Student: What are we starting from, and how does it sit?

The target is a single-stranded DNA-binding protein from an unclassified Demequina, possibly just one domain: MGRIGPGEETESHMAYIATGRVATEPELASADDGVEICTFRLAATRLDRCGNPQTEWFMVRLHGDDAAVARDTIAKGADVVATGTLRPVPGESRMLIDGASVALSG

The starting antibody Fv is: VH: EVQLVESGAEVKKPGSSVKVSCKASGGTDGYPLLTWVRQAPGQGLEWVGGFNLDKGTANYAQKFQGRVTITADESTSTAYMELTSLTSEDTAVYYCARTSFLDGLNKNPWGQGTLVTVSS VL: DIQLTQSPSSLSASVGDRVTITCQASQDIETYFNWYQQKPGKAPNLLIYDASIRLTGVPSRFRGSGSGTDFTFTISSLQPEDIATYYCQQYSSILLTFGQGTRLEIK

This is the structural model for those sequences.
Amino acid sequence: MGRIGPGEETESHMAYIATGRVATEPELASADDGVEICTFRLAATRLDRCGNPQTEWFMVRLHGDDAAVARDTIAKGADVVATGTLRPVPGESRMLIDGASVALSG
Amino acid sequence: EVQLVESGAEVKKPGSSVKVSCKASGGTDGYPLLTWVRQAPGQGLEWVGGFNLDKGTANYAQKFQGRVTITADESTSTAYMELTSLTSEDTAVYYCARTSFLDGLNKNPWGQGTLVTVSS
Amino acid sequence: DIQLTQSPSSLSASVGDRVTITCQASQDIETYFNWYQQKPGKAPNLLIYDASIRLTGVPSRFRGSGSGTDFTFTISSLQPEDIATYYCQQYSSILLTFGQGTRLEIK
Repeated sequence: MGRIGPGEETESHMAYIATGRVATEPELASADDGVEICTFRLAATRLDRCGNPQTEWFMVRLHGDDAAVARDTIAKGADVVATGTLRPVPGESRMLIDGASVALSG
Repeated sequence: EVQLVESGAEVKKPGSSVKVSCKASGGTDGYPLLTWVRQAPGQGLEWVGGFNLDKGTANYAQKFQGRVTITADESTSTAYMELTSLTSEDTAVYYCARTSFLDGLNKNPWGQGTLVTVSS
Repeated sequence: DIQLTQSPSSLSASVGDRVTITCQASQDIETYFNWYQQKPGKAPNLLIYDASIRLTGVPSRFRGSGSGTDFTFTISSLQPEDIATYYCQQYSSILLTFGQGTRLEIK
């Protein structure tokens, strides 16, 4: 506990959970080793401290069998819960939830 | 489907300015990063600058700092790149593109390019 | 600024050959890295993003790999339509940069 270091692999220990609506059709792609990747945008609406609705945008990326299943079962407009590792991307206002598990919530 | 259409070719004299437009059609909210890239005849790609449509901020390559301005007009879905104090070294095709580096799976739309020729 | 150095600057190969292009970054950029193809007279076309992920519709003969500072682009079996110039590009910084390009020709 006395070695909480910055900039290490510690962020990979935390699962991030986002609930929202799928904003784009999930698309399949292949990485170098043939592993399937599925990506879509997620619009998460939450209230700020003043009670005003705010939309927080995420990119969600699934790998492997989960990617194929997501492409077949998740459509634009679906309400989902996405759980994965949160990654910022330089220059982007959006965050990536990588290695995600996704479940329909609606 | 997102499409980017740039303004027509231009011939300019040294010391003048050029303003190239880039009009988007289709849904663009998945592609918040606007990029301007140029290519001189027979040369490689050179990043000029970009504009983050979500944050409303521009960034420019050091080489162009002070000579370039990139803006966007959301009401017309049109972005602009203005380059001033032109020299013959600015002769190039200027491309606009929209992208999200995390979302490039679907499309990475580029304009058709605008040839700017600077000659005395 | 993050510099990208491509190698080779040009190459000529036969149909069916394996082609390899490398790109080296001046600092660690993780996987914030793309490969573009540009055919004569056309705008660049993104093939591979995040170092290794092919865009939808990109043929499987195109592959990217690497992380950190060393990146590799491979065409497993060169086809006539692959005549193009290939560019690497980083987006680890908001100041984007491209490699100088690799001109690929068919013998």

Tutor: Every structure here is computed, and every binding verdict is a prediction from a modelled interface, not a measurement. Numbering runs sequentially along each chain. HC and LC mark the antibody's heavy and light chains; unmarked residues are the target's.

HC CDR-H3 lies across the strands bearing Thr39 and Met59. Both chains meet the loop from Pro88 to Arg94, while LC CDR-L2 hydrogen-bonds to the backbone at Leu28, Ser30 and Asp32.

Student: Take HC Asp54→Glu, LC Leu55→Pro and LC Ser92→Ala. The aspartate hydrogen-bonds to Ser93, the leucine has no steady contact, and the serine grazes Pro90.

Tutor: This mutant outperforms the start in silico and becomes the incumbent. HC Glu54 reaches Trp57 and forms a salt bridge with Arg94. Its extra length may help, though the substitutions share the credit.

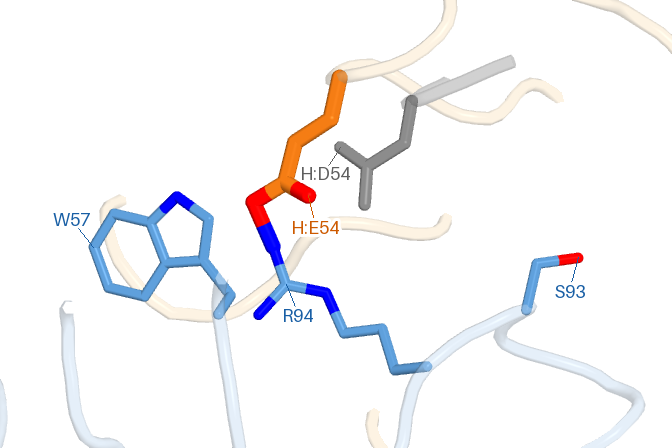
HC Asp54→Glu beside Trp57, Ser93 and Arg94, with the old side chain gray, the new orange and target residues blue. Only one of the repeated predictions is pictured each time, with dashes for its possible hydrogen bonds; the discussion ignores those that don't recur across predictions.

Student: What about HC Leu102→Met, HC Asp103→Ile and HC Gly104→Lys? These positions respectively contact Val89 and Leu96, pair with Arg41, and brush Thr39.

Tutor: They are predicted to weaken binding sharply. No reliable pose emerges, so the cause stays unclear.

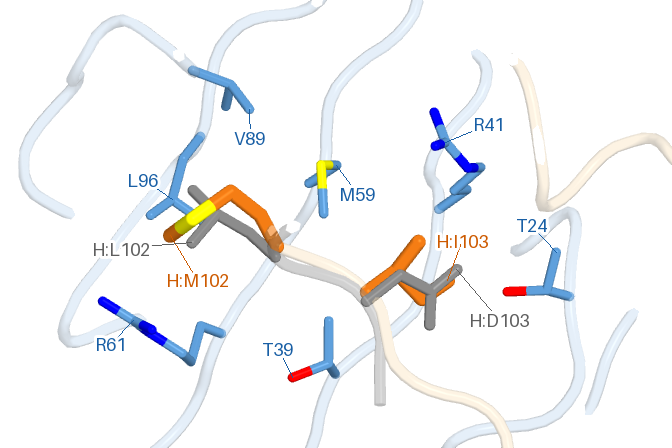
HC Leu102→Met and HC Asp103→Ile near Arg41, Met59, Val89 and Leu96.

Student: And HC Phe101→Gly with LC Ser52→Tyr? The phenylalanine rests on Glu92; the serine shares a backbone hydrogen bond with Asp32.

Tutor: The pair is superior by the score and is kept. LC Tyr52 retains that bond and lies against Ala31 and Asp32, plausibly adding useful surface. HC Asn52 bonds to Gly91's backbone, although HC Glu54 loses its Trp57 packing and Arg94 bridge.

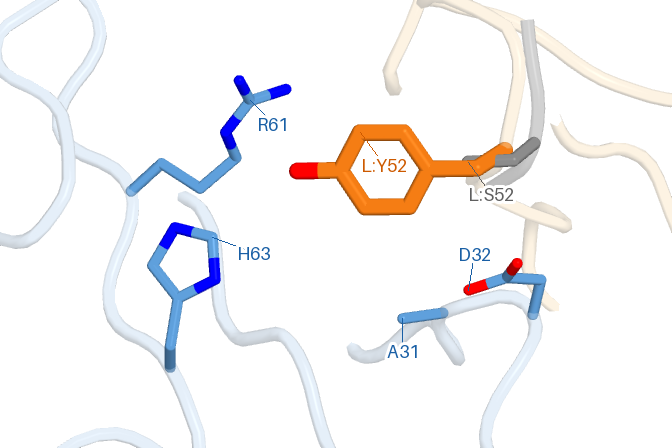
LC Ser52→Tyr beside Ala31 and Asp32.

Student: HC Leu102 sits on Met59, Val89 and Leu96, and HC Asn106 on Glu27. Suppose we take HC Leu102→Lys and HC Asn106→Arg?

Tutor: That underperforms badly in silico. The lysine brings positive charge onto a hydrophobic patch close to Arg61, probably a poor match. The arginine hardly reaches Glu27, and LC contacts with Arg87 disappear.

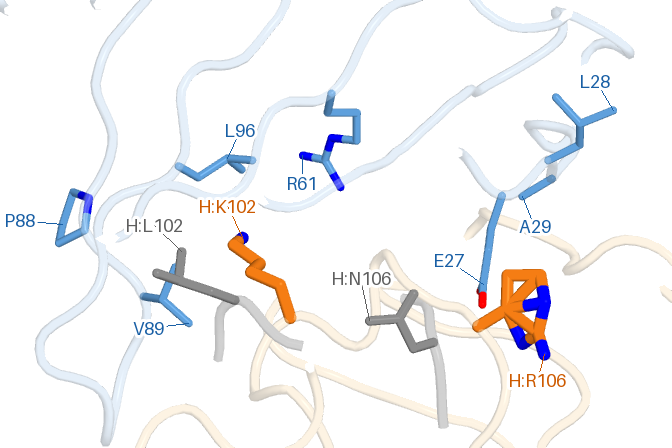
HC Leu102→Lys and HC Asn106→Arg with Glu27, Arg61, Val89 and Leu96.

Student: How about HC Ser100→Tyr, HC Leu102→Trp and LC Asp50→Tyr? The serine skims Glu92, the leucine covers that patch, and the aspartate pairs with Arg61 and Arg87.

Tutor: This mutant is inferior by the score, and its pose shifts. Tryptophan still covers the patch, but LC Tyr50 cannot form the salt bridges, a likely cost.

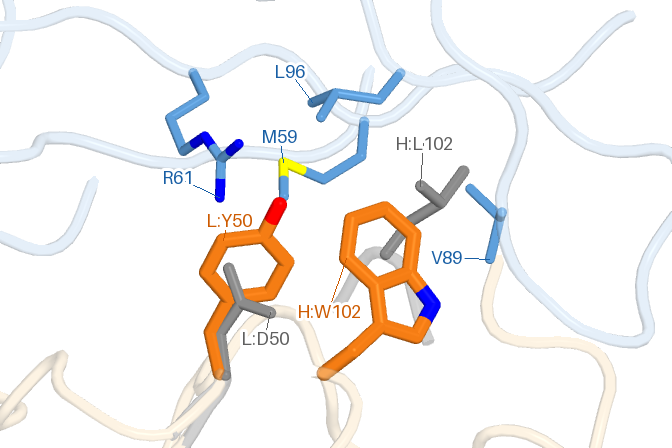
HC Leu102→Trp and LC Asp50→Tyr near Met59, Arg61, Val89 and Leu96, with the old binder laid onto the new pose.

Student: Consider HC Gly30→Asp, HC Lys55→Arg and LC Tyr52→Ser. The glycine grazes Arg41 and Arg94, the lysine grazes Ser93, and the tyrosine covers Ala31 and Asp32.

Tutor: Predicted binding weakens greatly. HC Asp30 forms no salt bridge, HC Arg55 finds no stable partner, and LC Asp50 loses Arg87. Removing the tyrosine's packing may contribute.

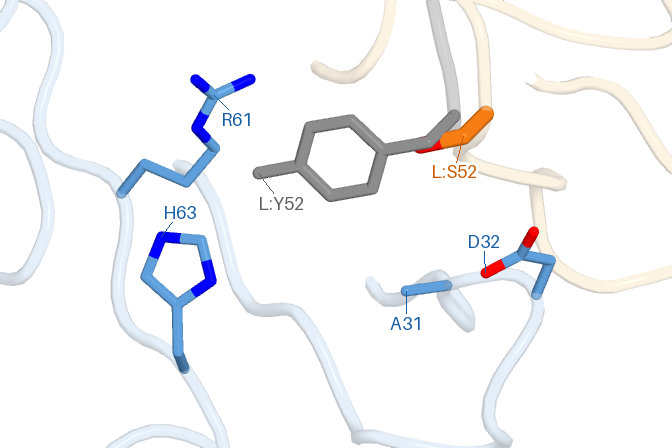
LC Tyr52→Ser beside Ala31 and Asp32.

Student: What of HC Pro32→Ile, LC Ile53→Phe and LC Ile94→Gln? The proline contacts Glu92 and Arg94, LC Ile53 leans on Arg61, and LC Ile94 brushes Gly91.

Tutor: They underperform in silico. The phenylalanine trades Arg61 for Ile37 and the stretch from Ala29 to Ala31, while LC Thr31 and LC Tyr32 lose Arg87. The new packing apparently fails to compensate.

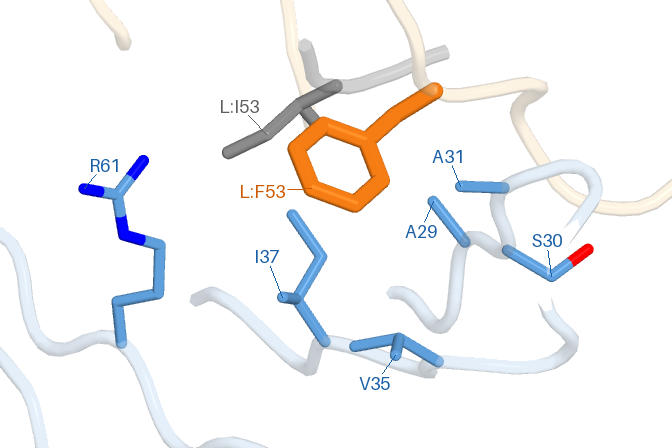
LC Ile53→Phe among Ala29, Ser30, Ala31, Ile37 and Arg61.

Student: Now HC Leu33→Lys, LC Tyr32→Met and LC Tyr49→Trp. The leucine touches Glu92. LC Tyr32 contacts Arg87 and Pro90 and bonds to Pro88's backbone; framework LC Tyr49 skims Ala29 and Arg61.

Tutor: These are predicted to weaken binding, despite a new salt bridge from the lysine to Glu92. Methionine lacks the hydroxyl to bond with Pro88, which may matter.

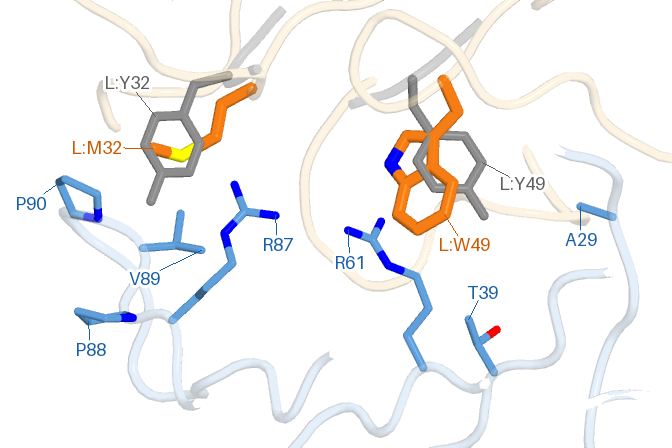
LC Tyr32→Met and LC Tyr49→Trp with Thr39, Arg61, Pro88 and Pro90.

Student: And LC Tyr49→Trp with LC Tyr52→Arg, replacing that light touch and the ring over Ala31 and Asp32?

Tutor: By the score, that is inferior. Tryptophan reaches Thr39, and arginine keeps the Asp32 backbone bond but leaves Ala31. A ring may suit that surface better.

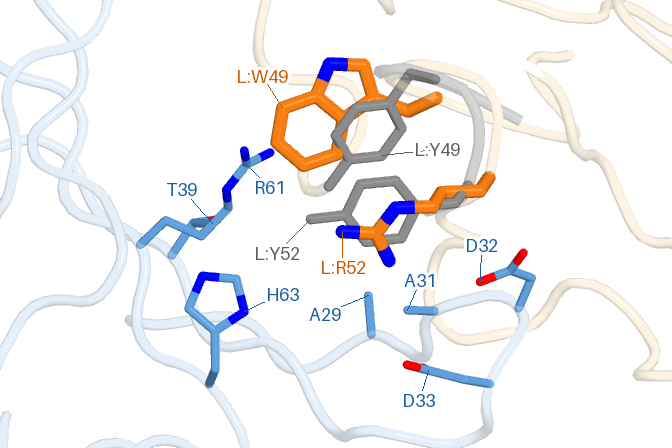
LC Tyr52→Arg and LC Tyr49→Trp near Ala31, Asp32 and Thr39.

Student: Try HC Gly101→Pro with LC Tyr49→Arg. The glycine just meets Val89 and Glu92, and the tyrosine Ala29 and Arg61.

Tutor: The mutant is far inferior by the score and has no dependable pose. Proline might constrain the loop, or arginine repel Arg61, but both are guesses.

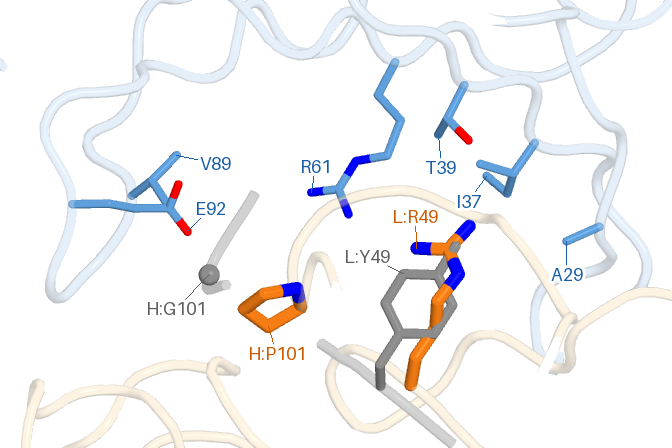
LC Tyr49→Arg and HC Gly101→Pro near Arg61, Val89 and Glu92.

Student: What about LC Ile53→Leu and LC Ser93→Val? The isoleucine rests on Arg61; the serine has no regular partner.

Tutor: They underperform heavily in silico. Like phenylalanine, leucine leaves Arg61 for Ala31 and Ile37, and Arg87 contacts are again lost. Isoleucine's shape may matter, though the contacts hardly explain so large a drop.

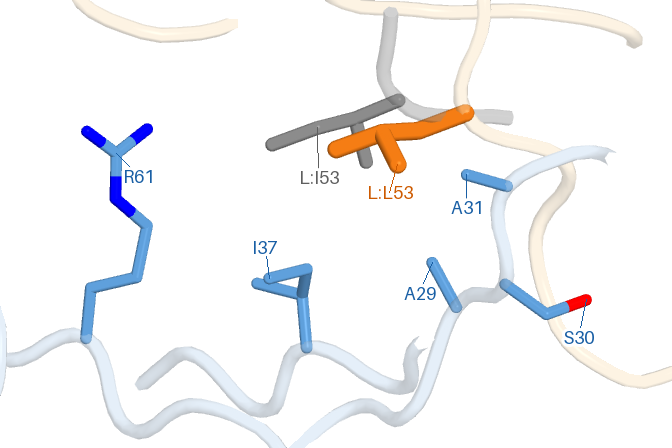
LC Ile53→Leu near Ala31, Ile37 and Arg61.

Student: Suppose HC Gly30→Asp comes with HC Pro32→Thr and HC Lys55→Phe? The glycine brushes Arg41 and Arg94, the proline contacts Glu92 and Arg94, and the lysine brushes Ser93.

Tutor: This is predicted to strengthen binding and becomes the incumbent. HC Asp30 now bridges both arginines, despite nearby Glu92, and HC Phe55 lies on Glu92 and Ser93. The threonine makes no steady contact. The same aspartate formed no bridges earlier, so its value probably depends on the accompanying residues.

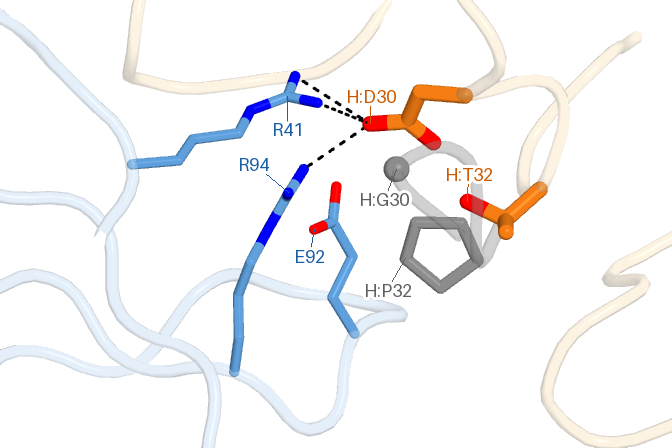
HC Gly30→Asp and HC Pro32→Thr with Arg41, Glu92 and Arg94.

Student: And HC Gly104→Leu with LC Tyr91→Val? The glycine has no lasting contact; the tyrosine rests on Pro90.

Tutor: The pair underperforms in silico. Leucine reaches Met59 and Leu96, but valine scarcely touches Pro90, and HC Leu33 leaves Glu92. Those losses may outweigh the gain.

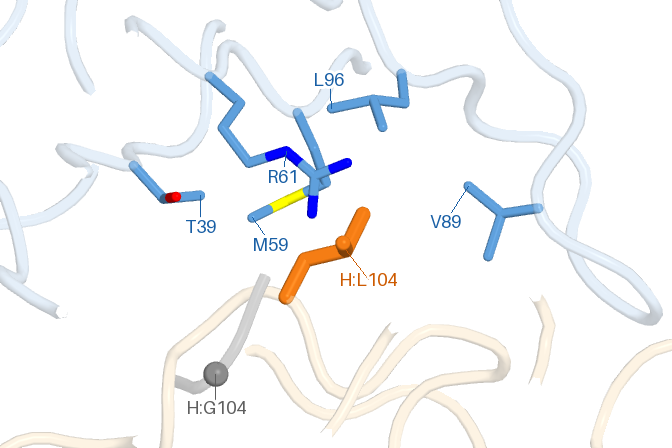
HC Gly104→Leu near Met59 and Leu96.

Student: Take HC Asp103→Arg, HC Lys107→Leu and HC Asn108→Asp. The aspartate pairs with Arg41 and contacts Thr39 and Met59, the lysine pairs with Glu27, and the asparagine is free of the target.

Tutor: Predicted binding weakens and the pose shifts. HC Arg103 pairs with Glu27 instead, which seemingly cannot replace both original salt bridges.

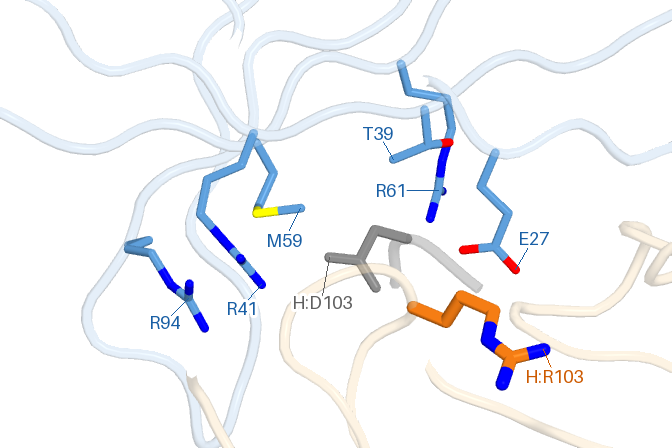
HC Asp103→Arg with Glu27, Thr39, Arg41 and Met59.

Student: What if HC Asp103→Arg, again replacing Arg41's partner, joins LC Glu30→Asp and LC Phe33→Leu, where neither old residue has steady contact?

Tutor: That is also inferior by the score. LC Asp30 gains a salt bridge to Arg87, but HC Arg103 finds no partner. Both charge reversals suggest that an acid suits the spot beside Arg41.

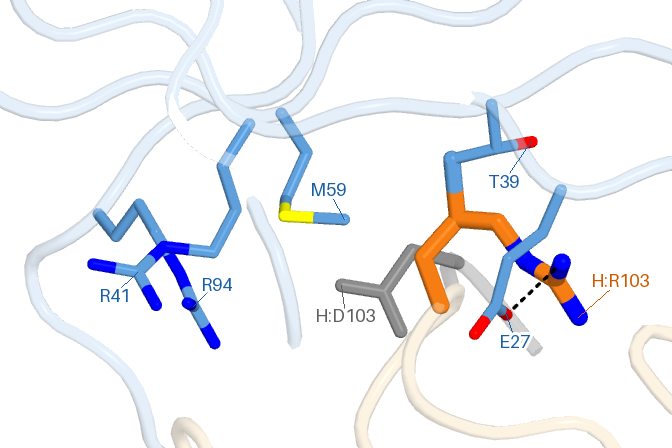
HC Asp103→Arg near Thr39, Arg41 and Met59.

Student: Consider HC Glu54→Lys, HC Arg98→Leu and HC Leu102→Ala. The glutamate bonds to Ser93, the arginine pairs with Glu92, and the leucine contacts Arg61, Arg87, Val89 and Leu96.

Tutor: These are predicted to weaken binding severely. Lysine sits near the like-charged Arg94, the Glu92 bridge is gone, and alanine leaves the patch largely uncovered. Each could contribute.

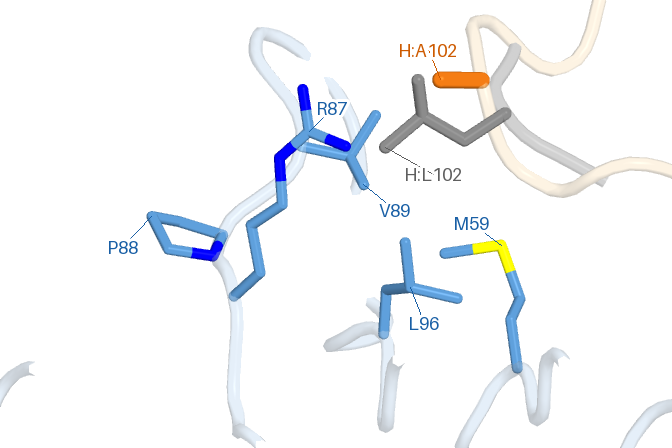
HC Leu102→Ala with Arg87, Val89 and Leu96.

Student: And HC Glu54→Thr, LC Tyr32→Glu and LC Thr56→Leu? The old residues hydrogen-bond to Ser93, Pro88 and Leu28, respectively.

Tutor: The mutant underperforms by a wide margin in silico, with no trustworthy pose. Disrupting those bonds is a plausible but unconfirmed cause.

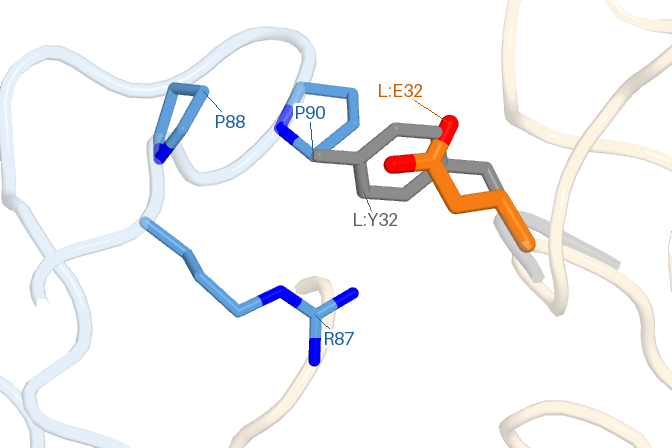
LC Tyr32→Glu near Arg87, Pro88 and Pro90.

Student: Which design is best overall?

Tutor: The incumbent carrying HC Asp30, Thr32, Glu54, Phe55 and Gly101, with LC Tyr52, Pro55 and Ala92. It is far superior to the start by the score, and its interface is confidently modelled.

Its sequence is: VH: EVQLVESGAEVKKPGSSVKVSCKASGGTDDYTLLTWVRQAPGQGLEWVGGFNLEFGTANYAQKFQGRVTITADESTSTAYMELTSLTSEDTAVYYCARTSGLDGLNKNPWGQGTLVTVSS VL: DIQLTQSPSSLSASVGDRVTITCQASQDIETYFNWYQQKPGKAPNLLIYDAYIRPTGVPSRFRGSGSGTDFTFTISSLQPEDIATYYCQQYASILLTFGQGTRLEIK

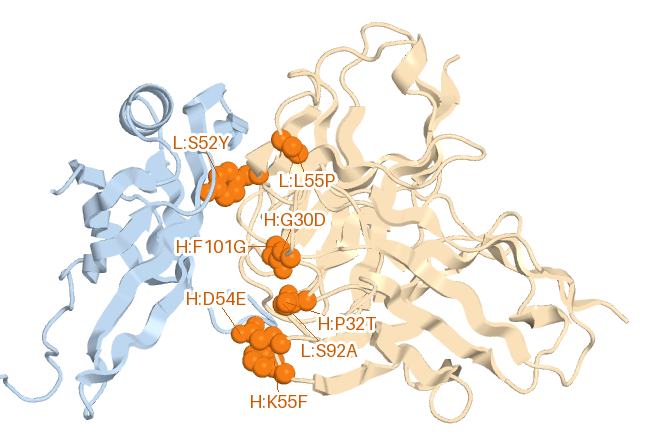
The whole final complex, with the target pale blue, the binder pale orange and side chains differing from the start as orange spheres.

Student: So what does this target want?

Tutor: The predictions favor acids facing its arginines: HC Asp30 at Arg41 and Arg94, HC Asp103 at Arg41, and LC Asp50 at Arg61 and Arg87. HC Arg98 and HC Lys107 answer Glu92 and Glu27.

They also favor hydrophobic HC Leu102 over Val89 and Leu96, LC Ile53 against Arg61, and rings at HC Phe55, LC Tyr32, LC Tyr52 and LC Tyr91. Hydrogen bonds from HC Glu54 to Ser93 and from LC CDR-L2 to the target's backbone complete the fit.

Since substitutions came in groups, individual roles remain inferences. Still, the predictions argue against positive charge at HC positions 54, 102 and 103, shrinking HC Leu102, and trading established polar contacts for extra bulk.